User: The target is a putative phage tail assembly chaperone from Vibrio.

Target sequence: MKNEVAMKSEQAMAFIKTLQGEKSATVPLIVNGQVVHAGMGFKVSLTDYNNYINAMQGNKATLTAVTKDFLTRTVVSDDKALLVEVLKVPGLMDYIVGELLPQVAPDVKATLD

Starting minibinder: SLKYLPGQPGLAKLFLFFLKRFGLSEDDFDKFQDEAHERGVNLNDSEVAADAFQQFIKKELKKR

Computed backbone of the complex, before any changes:
């Protein structure tokens, strides 16, 4: 980016610290024009995230199975029963995880030029 | 591009997330779709597509 300016060291440290810790996210669920949930809640720890990435690369489970496990482990308790039923509907797992991951993982460009 | 996954934007987001996380490119996304299509993988079935993608990633990471 021609107009990007790097942060100074103190700003960079403070900025990185704001990205640490457990991340909260919400995913609105609108299915066939119906607002099923205004914002399904998720809390994602660094451990949850790392377990997901590592499990995807492992030989123990399919990507679909590890993704369902990740969503089930990170959904807030109030929304867990709904999530279990939502995951039985074709396409909704994909939508939810696709909307969730950008909220809990920073966008890093150094790896995709 | 969603050459063979036009009806699955959520799945495409997930695949692009992993490609970026592992240092792979949008060219690798096109390669995945072409190779899966050539093998007759049903990319309209989420679970089948996800399995094929997982295997593609494992293969690509071994090369690096």
């Amino acid at each position: 980016m021609k107009n990007e300016v790097a942060m100074k060291s103190e700003q960079a440290m403070a900025f990185i610290k704001t990205l640490q810790g457990e991340k909260s996210a919400t995913v609105p669920l609108i299915v066939n024009g119906q607002v099923v949930h205004a914002g399904m809640g998720f809390k994602v720890s660094l451990t949850d995230y790392n377990n997901y990435i590592n499990a995807m690369q492992g030989n123990k489970a399919t990507l679909t199975a590890v993704t369902k496990d990740f969503l089930t482990r990170t959904v807030v308790s109030d929304d867990k029963a709904l999530l279990v039923e939502v995951l039985k509907v074709p396409g909704l797992m994909d939508y939810i995880v696709g909307e969730l991951l950008p909220q809990v993982a920073p966008d890093v460009k150094a790896t995709l030029d | 591009s969603l050459k063979y996954l036009p009806g699955q934007p959520g799945l495409a987001k997930l695949f692009l997330f992993f490609l970026k996380r592992f240092g792979l490119s949008e060219d690798d996304f096109d390669k995945f779709q072409d190779e899966a299509h050539e093998r007759g993988v049903n990319l309209n079935d989420s679970e089948v597509a996800a399995d094929a993608f997982q295997q593609f990633i494992k293969k690509e990471l071994k090369k690096r």

Model: All structures and binding outcomes discussed here are computed predictions, not measurements.

User: The first step combines F18->V, E47->D and D51->P. Binder F18 rests against target Y52, I53, M56 and L63, E47 meets target T64, and D51 grazes target T62. What happens?

Model: The variant scores far below the start, with no reliable bound arrangement. Valine may leave a hydrophobic gap and proline may disrupt helix 3, but their effects cannot be separated.

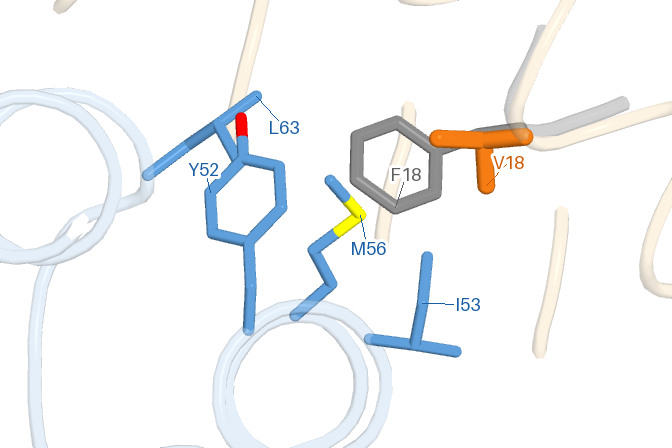
F18->V beside target Y52, I53, M56 and L63, with the old side chain gray, the new one orange and target residues blue. In every panel, a dashed line is a polar contact in that particular model; a bond that most other predictions lack is treated as absent in the text.

User: What about A50->Q, where the helix 3 alanine touches target L63?

Model: It is predicted to be strongly deleterious. Glutamine keeps that contact and adds hydrogen bonds to target T64 and D94, so the contacts alone do not explain the drop. Burying a larger polar group here may be costly.

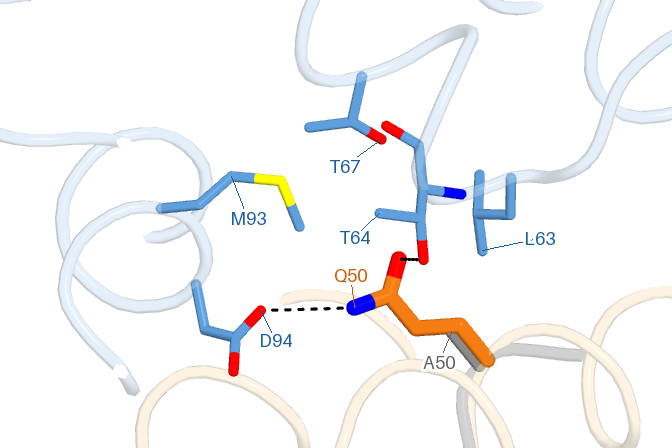
A50->Q among target L63, T64, T67, M93 and D94.

User: Binder F22, on helix 1, lies against target I53, M56 and Q57. How does F22->A fare?

Model: It falls far below the running best, still the start. The binder's placement becomes uncertain, plausibly because a methyl group cannot cover the surface the ring buries.

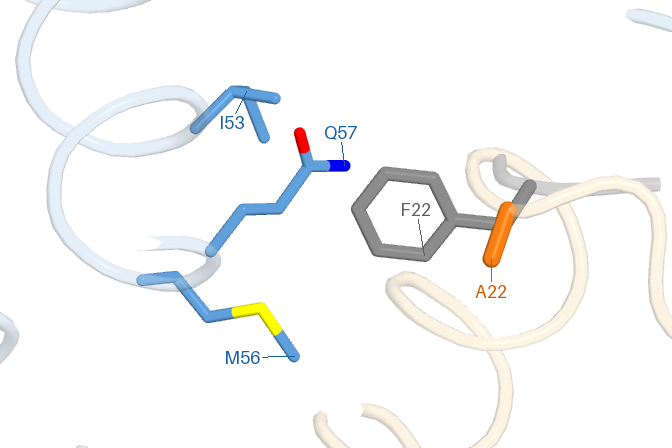
F22->A near target I53, M56 and Q57.

User: And F18->D alone, replacing the ring that meets target Y52, I53, M56 and L63?

Model: The prediction is strongly deleterious, and no dependable complex emerges. A carboxylate is probably too expensive to strip of water against this hydrophobic patch.

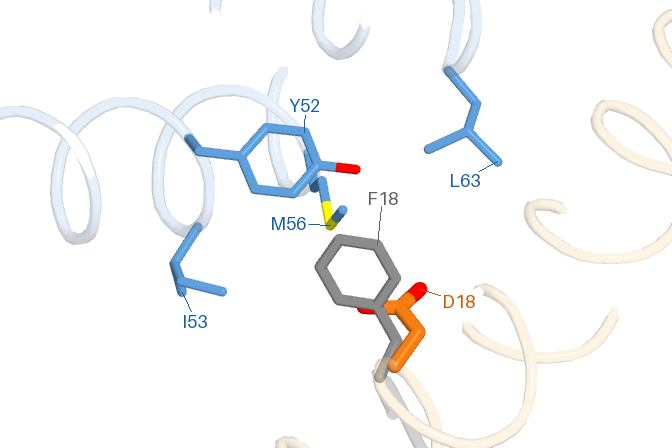
F18->D facing target Y52, I53, M56 and L63.

User: Binder K20 forms a salt bridge with target D107. What does K20->T do?

Model: It is predicted to be neutral and is not kept. Threonine loses the bridge and only brushes target V108, suggesting that this charge pair contributes little.

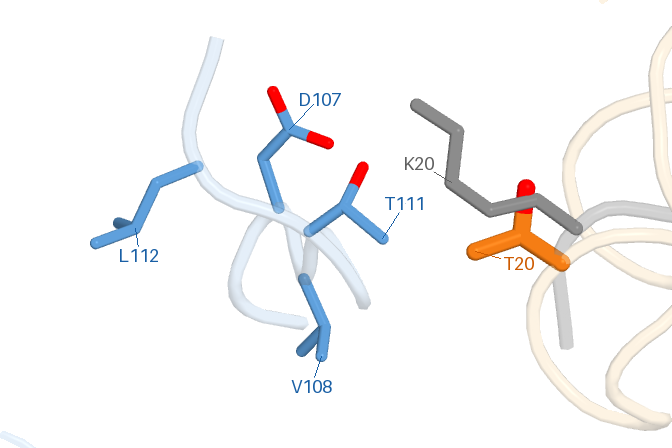
K20->T alongside target D107, V108, T111 and L112.

User: Next come L11->R, K20->Y and L61->T together. Binder L11 leans on target D94, K20 pairs with target D107, and L61 skims target Q57.

Model: This step scores far below the running best. Arginine adds a salt bridge to target D94, while tyrosine and threonine make no lasting target contact. The new charge pair does not rescue the combination, and no single substitution can be blamed.

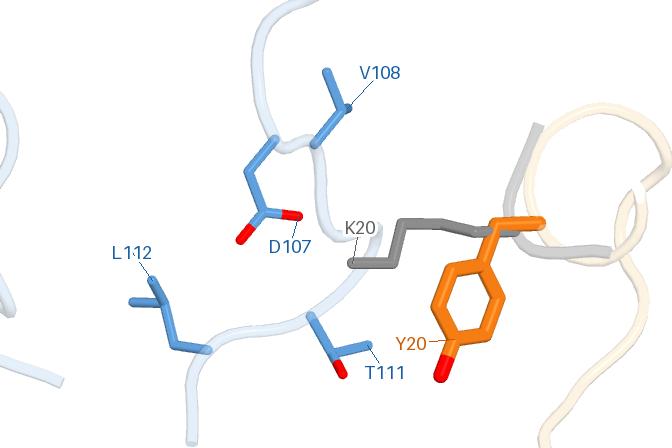
K20->Y near target D107, V108, T111 and L112.

User: What follows from I57->T, where the helix 3 isoleucine sits against target M56?

Model: A strongly deleterious effect is predicted. Threonine hardly reaches the methionine, and binder F22 loses target I53. A smaller, polar side chain probably loosens this hydrophobic cluster.

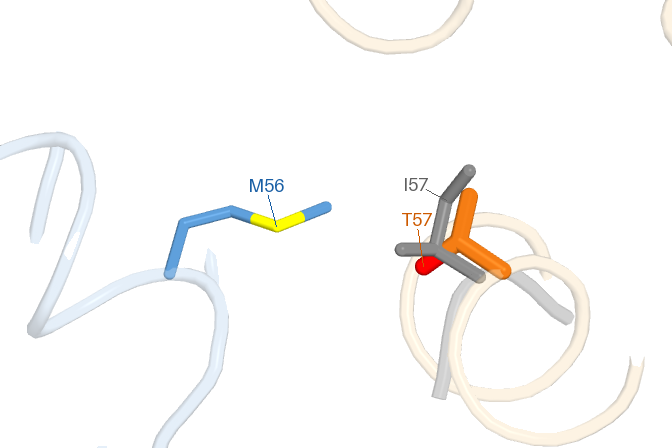
I57->T next to target M56.

User: Binder L14, on helix 1, contacts target V97. How does L14->F compare?

Model: It scores below the running best. Phenylalanine reaches target L63, T67, D94 and V97, and binder E47 gains a salt bridge to target K68. However, binder F17, F18 and F53 lose target I53, L63 and M56, respectively, so the ring may gain its place at its neighbors' expense.

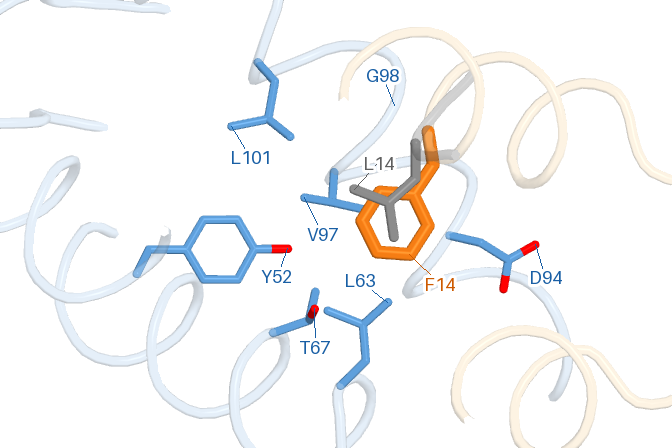
L14->F amid target L63, T67, D94 and V97.

User: And L14->W, replacing that same leucine beside target V97?

Model: This is predicted to be beneficial and becomes the running best. Tryptophan lies against target L63, T67, M93, D94 and V97 and hydrogen-bonds to target Y52. Binder E47 pairs with target K68 and binder D51 settles against target T62, although binder F17 again loses target I53. The indole probably suits this pocket by combining a broad surface with an NH donor that leucine and phenylalanine lack.

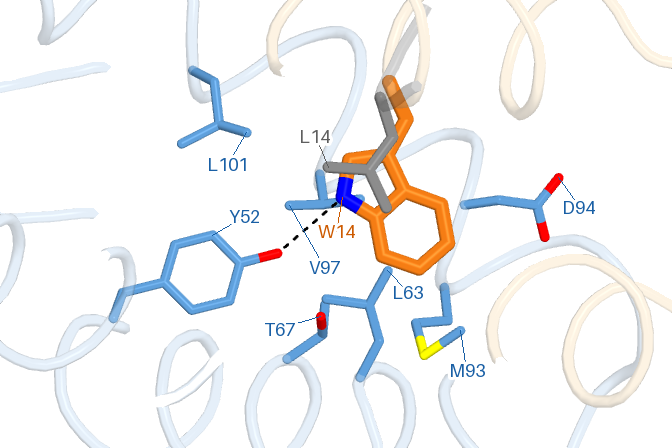
L14->W among target Y52, L63, T67, M93, D94 and V97.

User: From that design, the next step makes W14->F, F18->L and R21->Q. Binder W14 fills the pocket just described, F18 meets target Y52, I53, M56 and L63, and R21 lightly touches target Y49 and I53.

Model: The combination comes out neutral, so the running best stays. Binder F14 contacts target L63, V97 and L101 without the hydrogen bond, L18 retains target M56 and L63, and Q21 hydrogen-bonds to target Y49. Gains and losses may cancel.

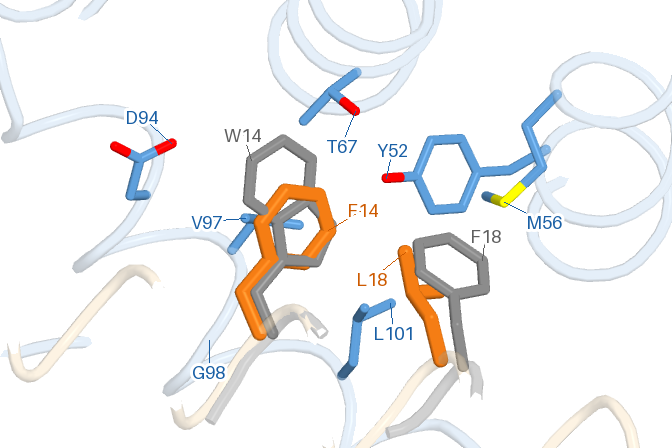
W14->F and F18->L with target Y52, M56, T67, V97 and L101.

User: What about F18->Y, Q54->M and L61->R? Binder F18 occupies its hydrophobic patch, Q54 hydrogen-bonds to the backbone of target M56, A61 and L63, and L61 grazes target Q57.

Model: Together they score far below the running best, leaving no trustworthy bound structure. Methionine cannot reproduce the amide's hydrogen bonds, and tyrosine may bury a hydroxyl unfavorably, though neither cause is isolated.

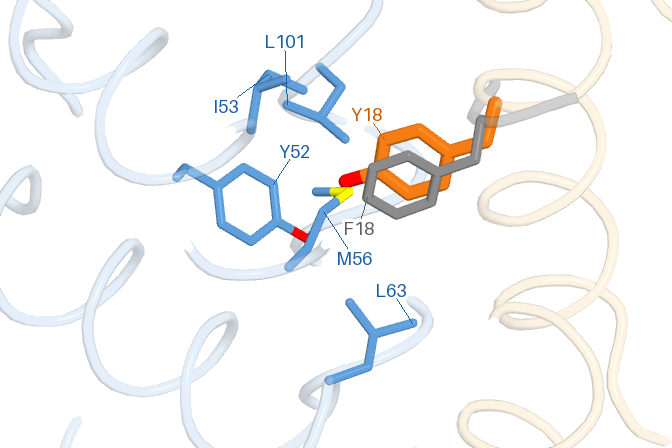
F18->Y beside target Y52, I53, M56, L63 and L101.

User: Binder K13 lies over target G98 and forms a salt bridge with target E99. How does K13->W fare?

Model: It is predicted to be strongly deleterious. Tryptophan trades both interactions for contact with target P102. The site likely prefers a slender, positive side chain that can reach the glutamate.

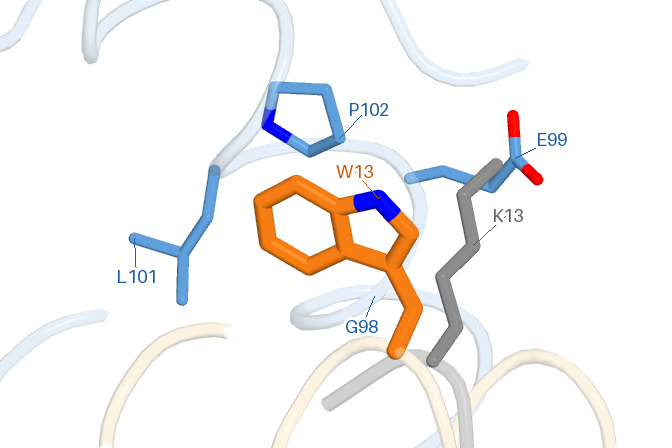
K13->W near target G98, E99, L101 and P102.

User: What does F22->L do, given the ring's contacts with target I53, M56 and Q57?

Model: It scores below the running best. Of those partners, leucine keeps only Q57. As with alanine, the side chain seems too small to span the patch.

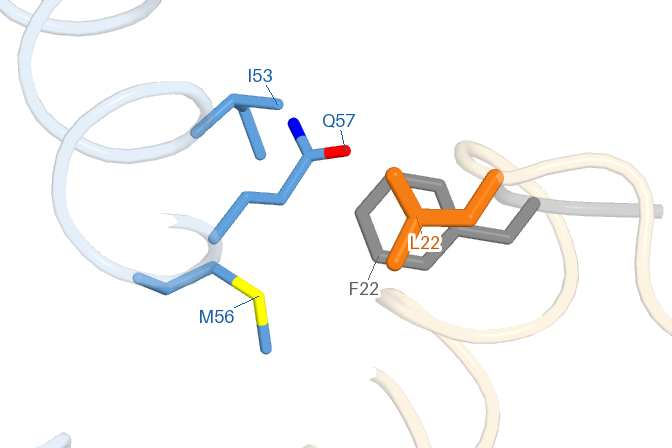
F22->L facing target I53, M56 and Q57.

User: Binder D51 now rests on target T62. What comes of D51->Q?

Model: The predicted effect is neutral, and the aspartate stays. Glutamine finds no steady partner, and the bridge from binder E47 to target K68 disappears, suggesting that both interactions are dispensable.

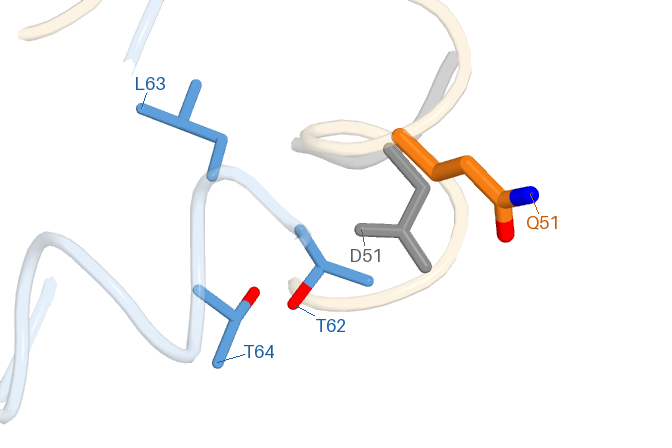
D51->Q alongside target T62, L63 and T64.

User: Consider L11->F, K20->R and A50->S, whose original residues contact target D94, D107 and L63, respectively.

Model: That set lands far below the running best. Phenylalanine stays on target D94, arginine loses the salt bridge, and serine keeps target L63 while hydrogen-bonding to target T64. Binder F22 also loses target I53. The result echoes A50->Q, hinting that polar groups suit position 50 poorly, but the other substitutions could be responsible.

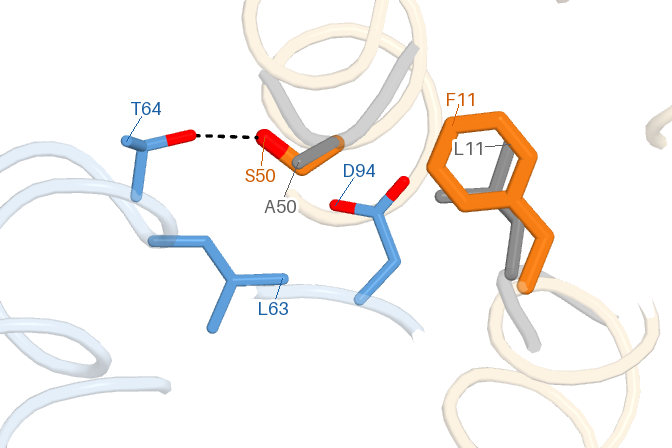
A50->S and L11->F with target L63, T64 and D94.

User: How about Q8->N, F18->L and R21->Q? Binder Q8, in a loop, brushes target D94, F18 meets target Y52, I53, M56 and L63, and R21 skims target Y49 and I53.

Model: This step scores above the running best, and all three substitutions carry forward. Binder N8 has no steady target contact, L18 sits against target M56 and L63, and Q21 hydrogen-bonds to target Y49. Binder F17 gains target P102, while the salt bridges to target D107 and K68 vanish. The earlier neutral step shares L18 and Q21, so retaining W14 may let their benefit show, though a contribution from N8 cannot be excluded.

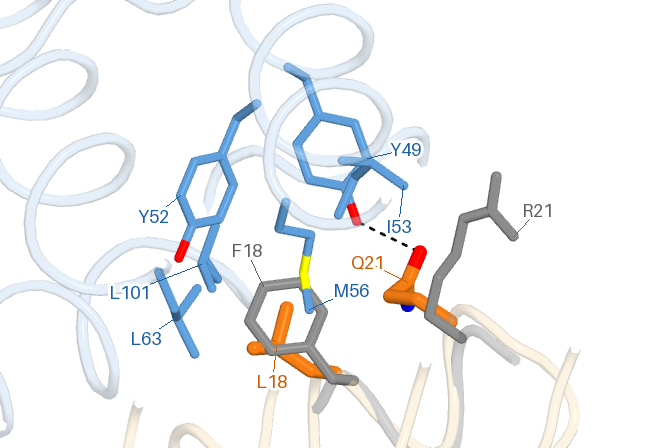
F18->L and R21->Q among target Y49, Y52, I53, M56 and L63.

User: Which design is best overall?

Model: The one carrying Q8->N, L14->W, F18->L and R21->Q scores far above the start and has a confidently predicted interface.

Final sequence: SLKYLPGNPGLAKWFLFLLKQFGLSEDDFDKFQDEAHERGVNLNDSEVAADAFQQFIKKELKKR

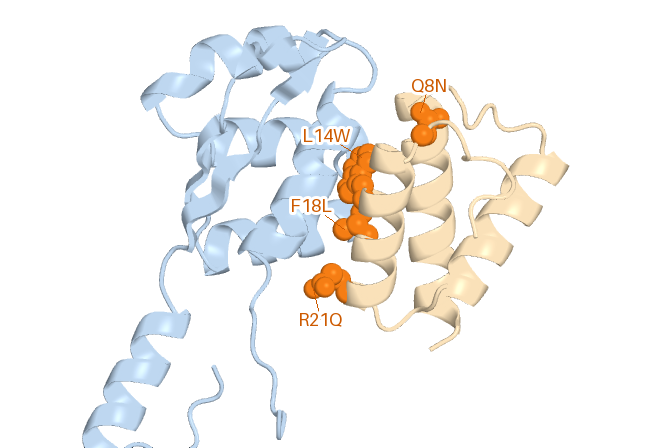
The final complex, with the target pale blue, the binder pale orange and side chains that differ from the start as orange spheres.

User: What does this target want from a binder?

Model: The predictions favor hydrophobic cover for target M56, L63 and V97, edged by well-placed polar groups. On binder helix 1, that means tryptophan at 14 bonding to target Y52, phenylalanine at 22, a sizeable nonpolar residue such as leucine or phenylalanine at 18, and lysine at 13 reaching target E99. Glutamine at 21 is supported only in combination, and binder F17 makes broad contact but is untested.

On helix 3, they favor a small alanine at 50 and a hydrophobic isoleucine at 57, although the latter's direct contact is absent from the final interface. Binder Q54 and K58 hydrogen-bond to the target backbone and seem worth preserving, though neither is varied alone.

They disfavor charge at 18, shrinking 22, a bulky aromatic at 13, and polar replacements at 50 or 57. The salt bridges to target D107 and K68 appear optional, and extra contacts alone do not ensure stronger predicted binding.